Q: How can a small helical binder grip a surface where aromatic side chains lie among charged ones, covering the greasy parts without stranding a charge away from water? The target is DNA polymerase III subunit chi from Alphaproteobacteria, and the binder has 72 residues.

Target: MADILFYHLERQTLEQVLPRLVQASRARNWRVVVKAGSPERVQALNMHLWTWQDDVFLPHAAAGDARFSPFAADQPIWLTDTDDVPNDAQVLMLVDGARHENLSEFERCVFIFDGNDEIALATARADWTRLKADGFELTYWQQSPEGKWENRG

Starting binder: MDIDQKIKNILTELYDKLINPYESRLKEDDDGPDDDIDEIRKELYKELSDEGKKLIEAKKEYKKMMREFYAQ

Predicted structure:
């Protein structure tokens, strides 16, 4: 059964945190799929991961990108706005309030949400309650006002 | 396979062999987010072999090409 992690953002943006979480997964030799809220967000994250920090390499491709979509099965990191998992990812990362129908297929599922957005916070709390009731093992990381990550449950 | 994807595959394989195992060894508790990951990465760079450092330079050129391609 998948491990479920929630990342409650306070001081840092998704664009600062997501690449670090992806990098940590890749250091474990895990393949990653990131599901975003729209094709426009997929495009933006695609660009961002190529420009994030010069000394870091996060090889990836995005759904709808004609150059690399034919090679989806080869991608260590796949970016999409649907439930496709063409790269056999072990890790699912859900951003923008995205949901996935098949969480049990992954070794790890990560929900990343903006704690300053009341709708995102309420959605995350509802998802936590539901997944806890479904028997998943949950971990909750919240950033303190000083910027330190704390395990809250 | 497209030549661009072949290059990406080669860089990925080399990065996985030369860089990722080293990064894993520097951090024993990697289940949580790392507030000082930039400091850890600076220490990692100091300990890389000459081959690993050349790989980082090669992937910078690849990233530059990708940025230019997608920025159009």
């Amino acid at each position: 059964m998948a491990d479920i992690l929630f990342y409650h953002l306070e001081r840092q943006t998704l664009e600062q945190v997501l690449p670090r979480l992806v990098q940590a997964s890749r250091a474990r030799n895990w393949r990653v799929v990131v599901k975003a809220g729209s094709p426009e967000r997929v495009q933006a994250l695609n660009m961002h991961l190529w420009t994030w920090q010069d000394d870091v390499f996060l090889p990836h491709a995005a759904a709808g990108d004609a150059r690399f979509s034919p090679f989806a099965a080869d991608q260590p990191i796949w970016l999409t706005d649907t439930d496709d998992v063409p790269n056999d990812a072990q890790v699912l990362m859900l951003v923008d309030g995205a949901r996935h129908e098949n969480l049990s297929e992954f070794e790890r599922c990560v929900f990343i949400f903006d704690g300053n957005d009341e709708i995102a916070l309420a959605t995350a709390r509802a998802d936590w309650t539901r997944l806890k009731a479904d028997g998943f093992e949950l971990t909750y990381w919240q950033q303190s006002p000083e910027g330190k990550w704390e395990n809250r449950g | 396979m497209d030549i661009d994807q072949k290059i990406k595959n080669i860089l990925t394989e080399l990065y996985d062999k030369l860089i990722n195992p080293y990064e894993s060894r520097l951090k024993e508790d990697d289940d949580g987010p790392d507030d000082d990951i930039d400091e850890i990465r600076k220490e990692l760079y100091k300990e890389l072999s000459d081959e690993g450092k050349k790989l980082i330079e090669a992937k910078k050129e690849y990233k530059k090409m990708m940025r230019e391609f997608y920025a159009q």

A: It has to match both shape and charge. Every structure and outcome here is computed, and none is measured. Each round compares a variant with the parent sequence, the best design so far, and a change is carried forward only if it improves on that.

Q: Binder S24, in helix 1, only grazes target A27 and R28. Is the S24F variant worth pursuing for binding?

A: No, it is predicted to bind worse. No reliable bound structure emerges, so the new contacts are unknown. The ring may need more room than serine leaves.

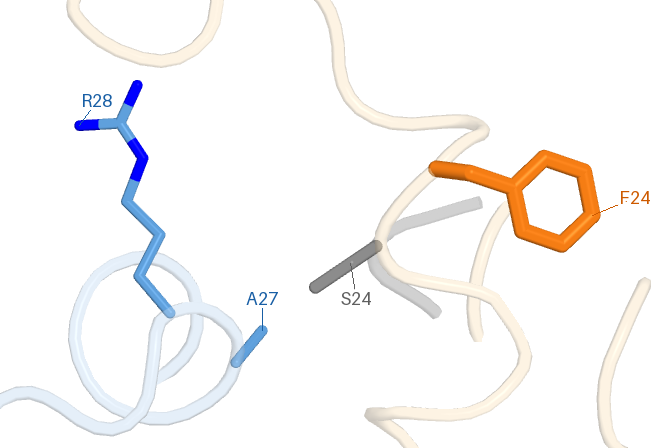
S24F laid onto the parent's pose, with the old side chain gray, the new one orange, and target A27 and R28 blue. In every panel, a dashed line is a polar contact in that particular model; only those that persist from model to model count as bonds in the text.

Q: Binder loop residue D35 brushes target G147, K148 and W149. What's the likely effect of D35E?

A: Likely no real change. Glutamate keeps the charge and the same marginal contact, which may explain it. Binder D31 loses its salt bridge to target R108 at no evident cost.

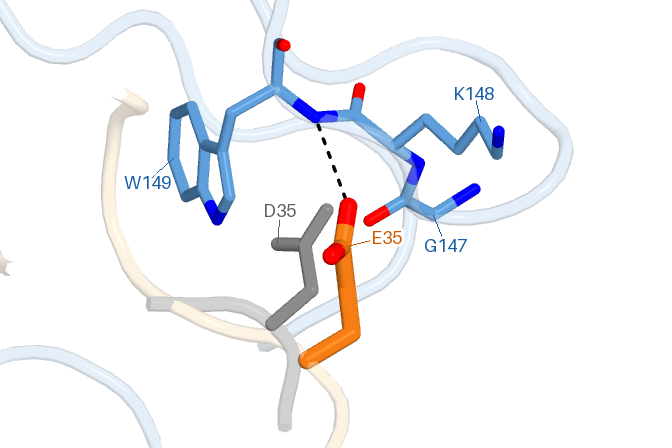
D35E beside target G147, K148 and W149.

Q: Binder Y62, in helix 3, rests against target W50. Would Y62Q help or hurt the interaction?

A: Hurt, by prediction, and the binder's placement becomes uncertain. Glutamine probably cannot replace the broad aromatic surface that tyrosine offers tryptophan.

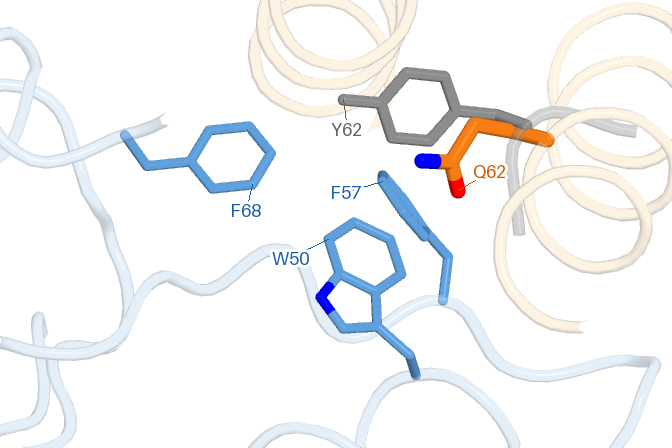
Y62Q with target W50, F57 and F68.

Q: Back at binder S24, on the fringe of target A27 and R28, is S24Y worth pursuing?

A: No, weaker binding is expected, again without a dependable structure. Both phenylalanine and tyrosine fare worse, suggesting a problem of bulk that a hydroxyl does not fix.

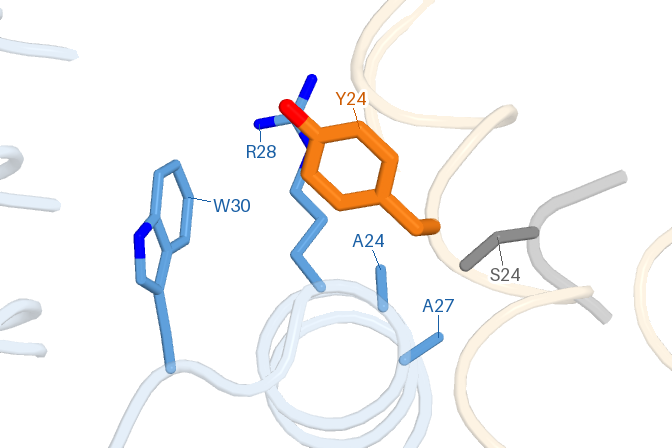
S24Y laid onto the parent's pose, near target A24, A27, R28 and W30.

Q: Binder N20, in helix 1, hydrogen-bonds to the backbone of target R26 and touches target A27. What's the likely effect of N20Y?

A: Likely a loss in predicted binding, with no trustworthy pose to inspect. Asparagine's short amide suits a nearby backbone group, and tyrosine probably cannot reproduce that geometry.

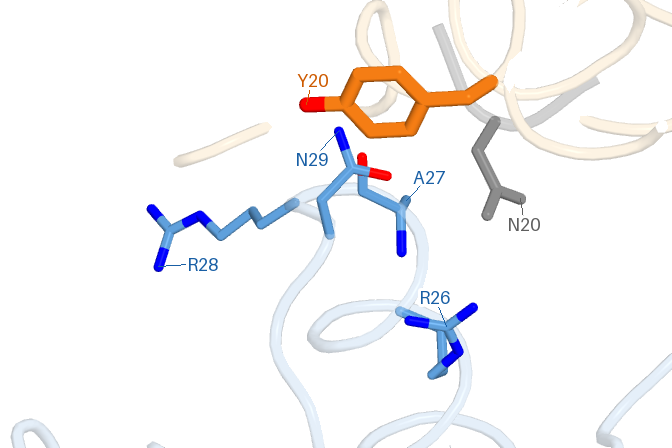
N20Y laid onto the parent's pose, near target R26, A27, R28 and N29.

Q: Y62S puts a small side chain where the binder's ring meets target W50. Would that help or hurt?

A: It is predicted to hurt, and the complex cannot be modelled with confidence. Serine's hydroxyl is no substitute, nor is glutamine's amide, so the ring itself probably matters.

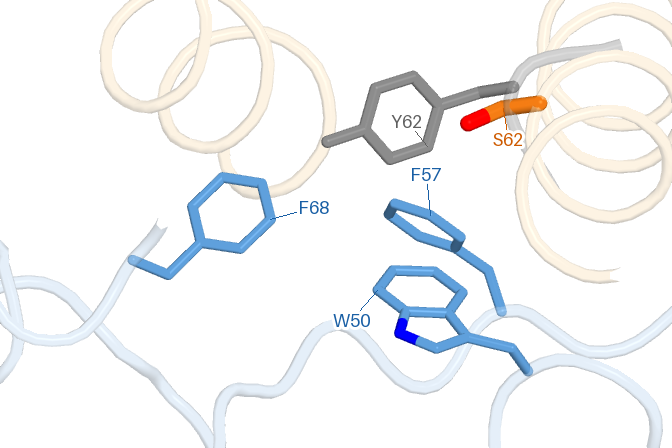
Y62S laid onto the parent's pose, with target W50, F57 and F68.

Q: The binder's R67, in helix 3, touches target T51 and forms a salt bridge with target D54. Is R67Q worth pursuing?

A: Not for binding; the prediction is about the same. Glutamine contacts target W50 and T51 and hydrogen-bonds to the W50 backbone, perhaps offsetting the lost bridge. Binder I37 also loses contact with target R20.

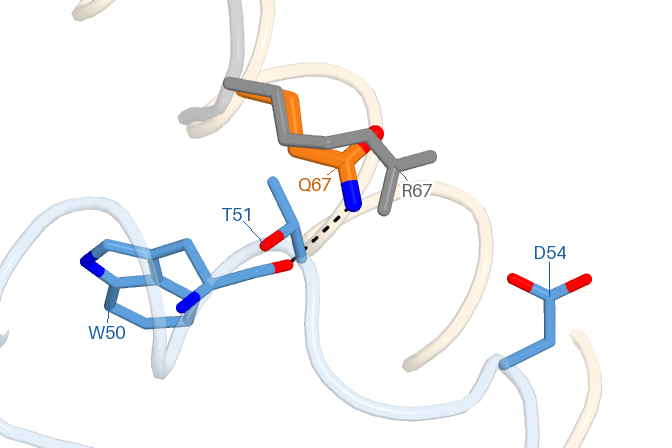
R67Q with target W50, T51 and D54.

Q: Binder K27, in the loop after helix 1, has no lasting contact with the target. What's the likely effect of K27F?

A: A large predicted gain in binding, so K27F enters the parent sequence. The ring lies against R20, Q23, A24 and A27 on a target helix. Alanine methyl groups and the carbon stems of longer side chains offer nonpolar surface, and covering it probably supplies the gain, even though binder D31 loses its bridge to target R108.

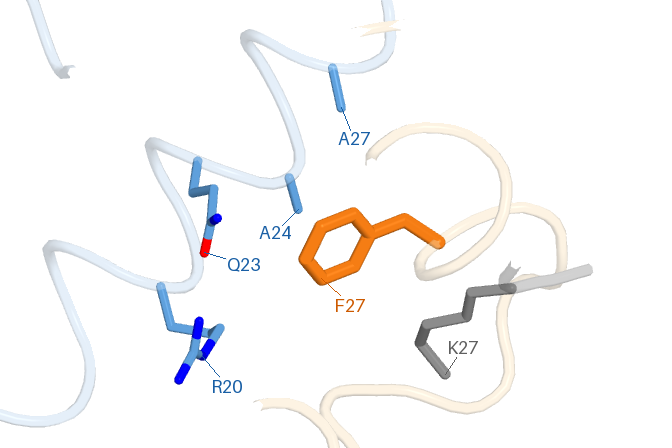
K27F with target R20, Q23, A24 and A27, the old binder laid onto the new pose.

Q: Binder K63, in helix 3, touches target W50 and hydrogen-bonds to the target backbone at W52, Q53 and V56. Would K63R help or hurt?

A: Neither, really, in the predictions. Arginine bonds to the backbone of target W50 and T51 instead, and touches target T51, Q53 and D54. One set of backbone bonds seems to stand in for another.

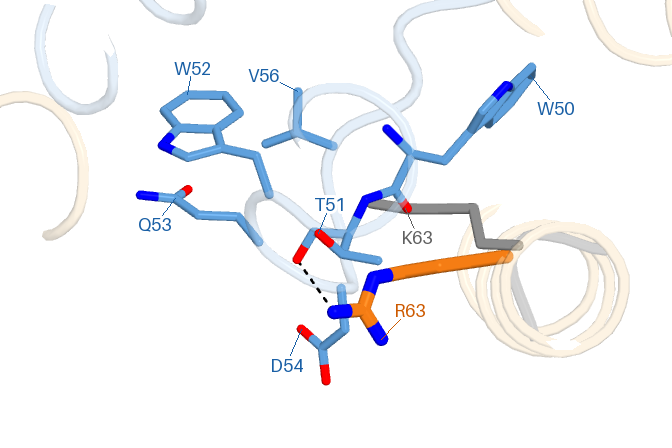
K63R with target W50, T51, W52, Q53, D54 and V56.

Q: Binder K8, in helix 1, lies against target W50, P59 and F68, and hydrogen-bonds to target Q75 and the H60 backbone. Is K8E worth pursuing?

A: No, it is predicted to bind far worse. Glutamate still touches target W50 and P59, but the hydrogen bonds and the F68 contact disappear. The site probably needs lysine's long stem and hydrogen-donating tip, whereas a carboxylate can only accept hydrogen bonds.

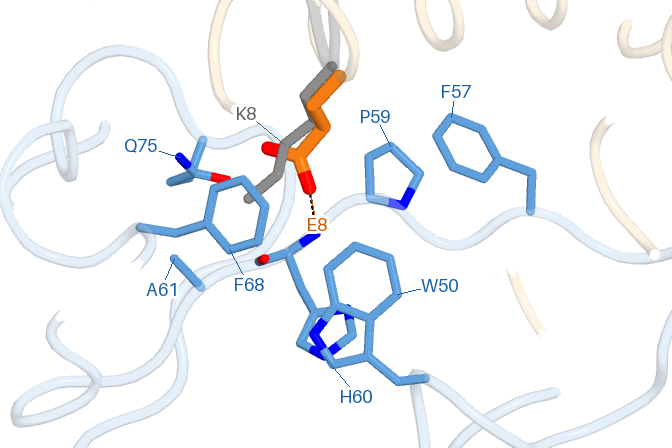
K8E with target W50, P59, H60, F68 and Q75.

Q: Binder Q5, in helix 1, touches target F71 and hydrogen-bonds to target Q75. What's the likely effect of Q5M?

A: A loss in binding is expected. Methionine contacts target F68 and F71 but gives up the hydrogen bond, while binder D4 loses contact with target F68. The added greasy surface apparently does not repay those losses.

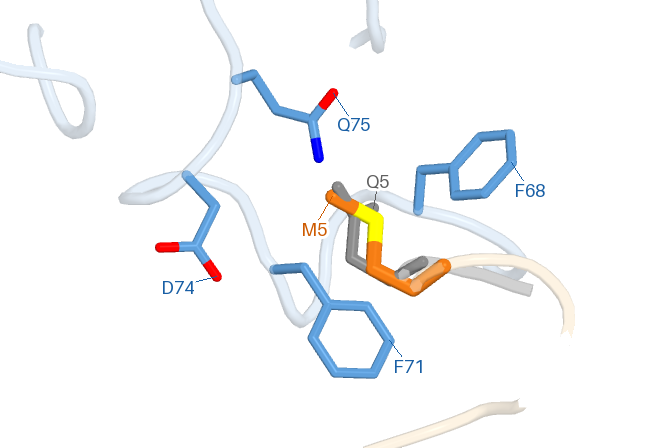
Q5M with target F68, F71, D74 and Q75.

Q: Binder D4, in helix 1, touches target R67 and F68, forming a salt bridge with that arginine. Would D4L help or hurt?

A: Help, by a large predicted margin, making the parent sequence K27F+D4L. Leucine keeps both neighbours without the bridge. It probably suits the phenyl ring and arginine's stem better than aspartate, which is costly to strip of water. Other contacts shift too: binder T12 reaches target P76, while binder F27 loses target R20 and A27.

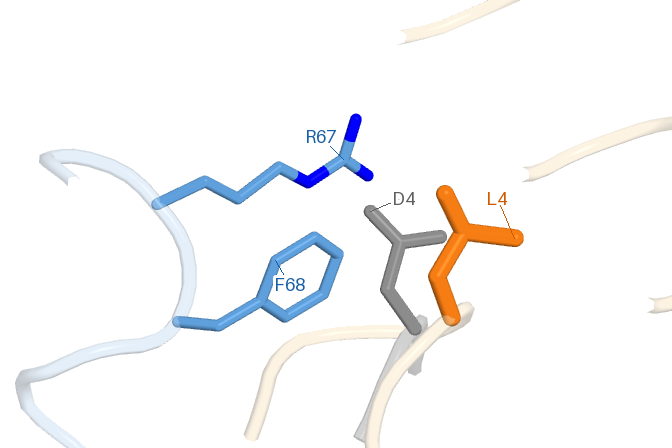
D4L with target R67 and F68.

Q: Binder K59, in helix 3, hydrogen-bonds to the target backbone at D54 and D55 and lies along target D55, V56 and F57. Is K59I worth pursuing?

A: Yes, it is predicted to bind better, and the parent sequence becomes K27F+D4L+K59I. Isoleucine touches only target F57, which binder Y62 now also reaches. A snugger nonpolar cluster around that ring plausibly outweighs the lost hydrogen bonds.

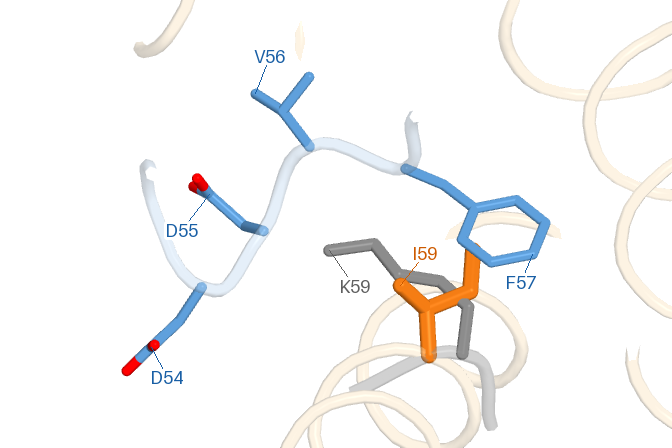
K59I with target D54, D55, V56 and F57.

Q: Binder Y45, in helix 2, leans on target D55. What's the likely effect of Y45Q?

A: Likely no real change in computed binding. Glutamine hardly reaches target D55, but binder R41 trades its hydrogen bond to target Q53 for one to the D55 backbone. The tyrosine contact seems dispensable.

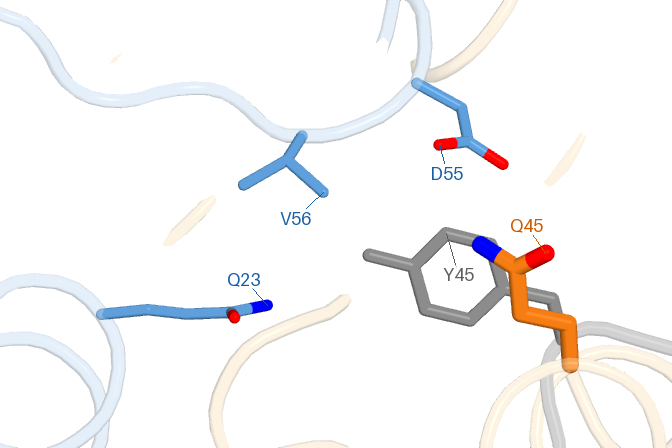
Y45Q with target Q23, D55 and V56.

Q: Binder F69, in helix 3, sits against target R67 and F68. Would F69W help or hurt?

A: Neither, as modelled. Tryptophan keeps the contact with target R67 and loses the one with F68, so the larger ring appears to find no additional useful surface.

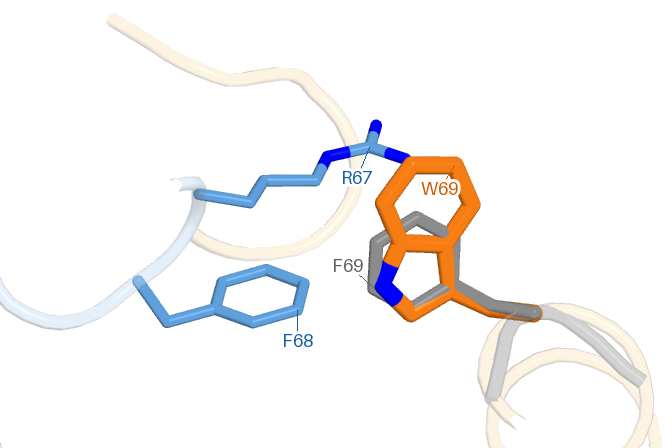
F69W with target R67 and F68.

Q: Binder loop residue D30 forms salt bridges with target R28 and R108, touches target L5, and hydrogen-bonds through its own backbone to target Y7 and W141. Is D30W worth pursuing?

A: Not for binding, which is predicted to stay about level. Tryptophan settles against target R20, L21 and A24 instead, and binder D35 loses its bridge to target R11. New nonpolar contact may roughly balance the polar network given up.

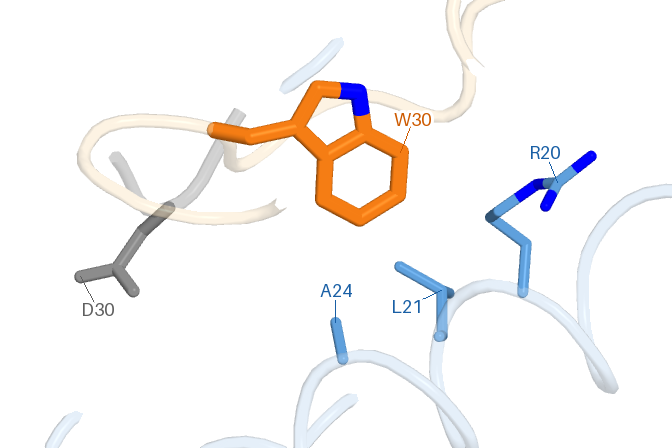
D30W with target R20, L21 and A24, the old binder laid onto the new pose.

Q: Binder loop residue P33 touches target V17, R20 and W149, and its backbone hydrogen-bonds to that tryptophan. What's the likely effect of P33L?

A: No real change is expected. Leucine adds contacts with target Y7 and L21, but the backbone bond goes, as does the one from binder D30 to target Y7. The gains and losses may cancel.

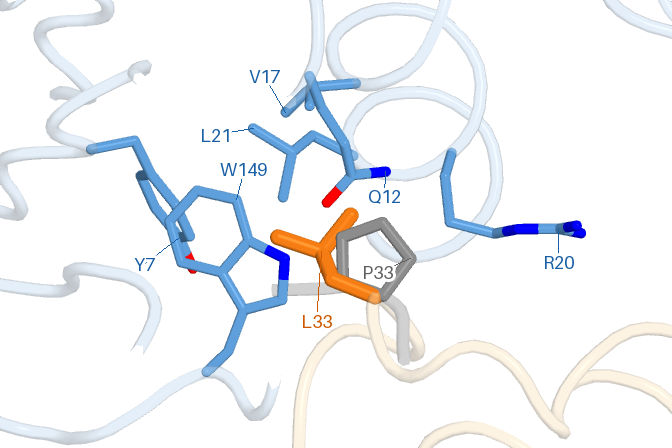
P33L with target Y7, V17, R20, L21 and W149.

Q: Which design comes out best overall?

A: K27F+D4L+K59I, which is predicted to bind far better than the start and has a confidently modelled interface.

Its sequence: MDILQKIKNILTELYDKLINPYESRLFEDDDGPDDDIDEIRKELYKELSDEGKKLIEAIKEYKKMMREFYAQ

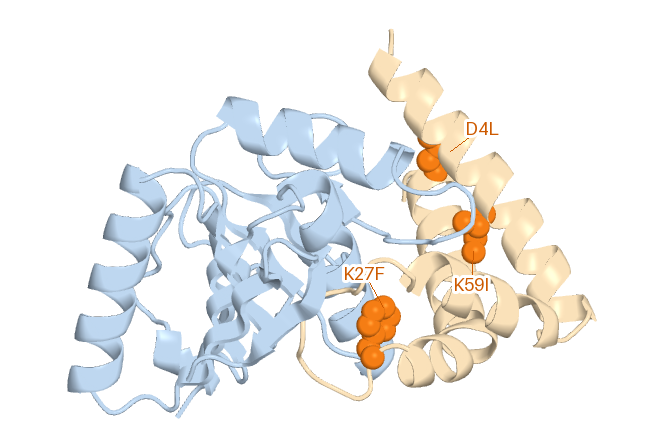
The whole final complex, with the target pale blue, the binder pale orange and the side chains that differ from the start as orange spheres.

Q: What does this target want from a binder?

A: The predictions favor nonpolar side chains at three binder positions: phenylalanine at 27 against target Q23 and A24, leucine at 4 against target R67 and F68, and isoleucine at 59 against target F57. They also favor keeping the aromatic ring of binder Y62 beside target W50.

Around these, they favor well-placed polar groups: binder K8 bonding to the target H60 backbone and Q75, binder Q5 to that same glutamine, and binder N20 to the target R26 backbone.

They argue against an acid at binder position 8 above all, and against methionine at 5, bulky rings at 20 or 24, and smaller polar residues at 62. The substitutions at binder positions 30, 33, 35, 45, 63, 67 and 69 make little difference. Added hydrophobicity alone is therefore not enough: it appears to pay where it meets nonpolar target surface, has room to fit, and displaces no polar contact worth as much.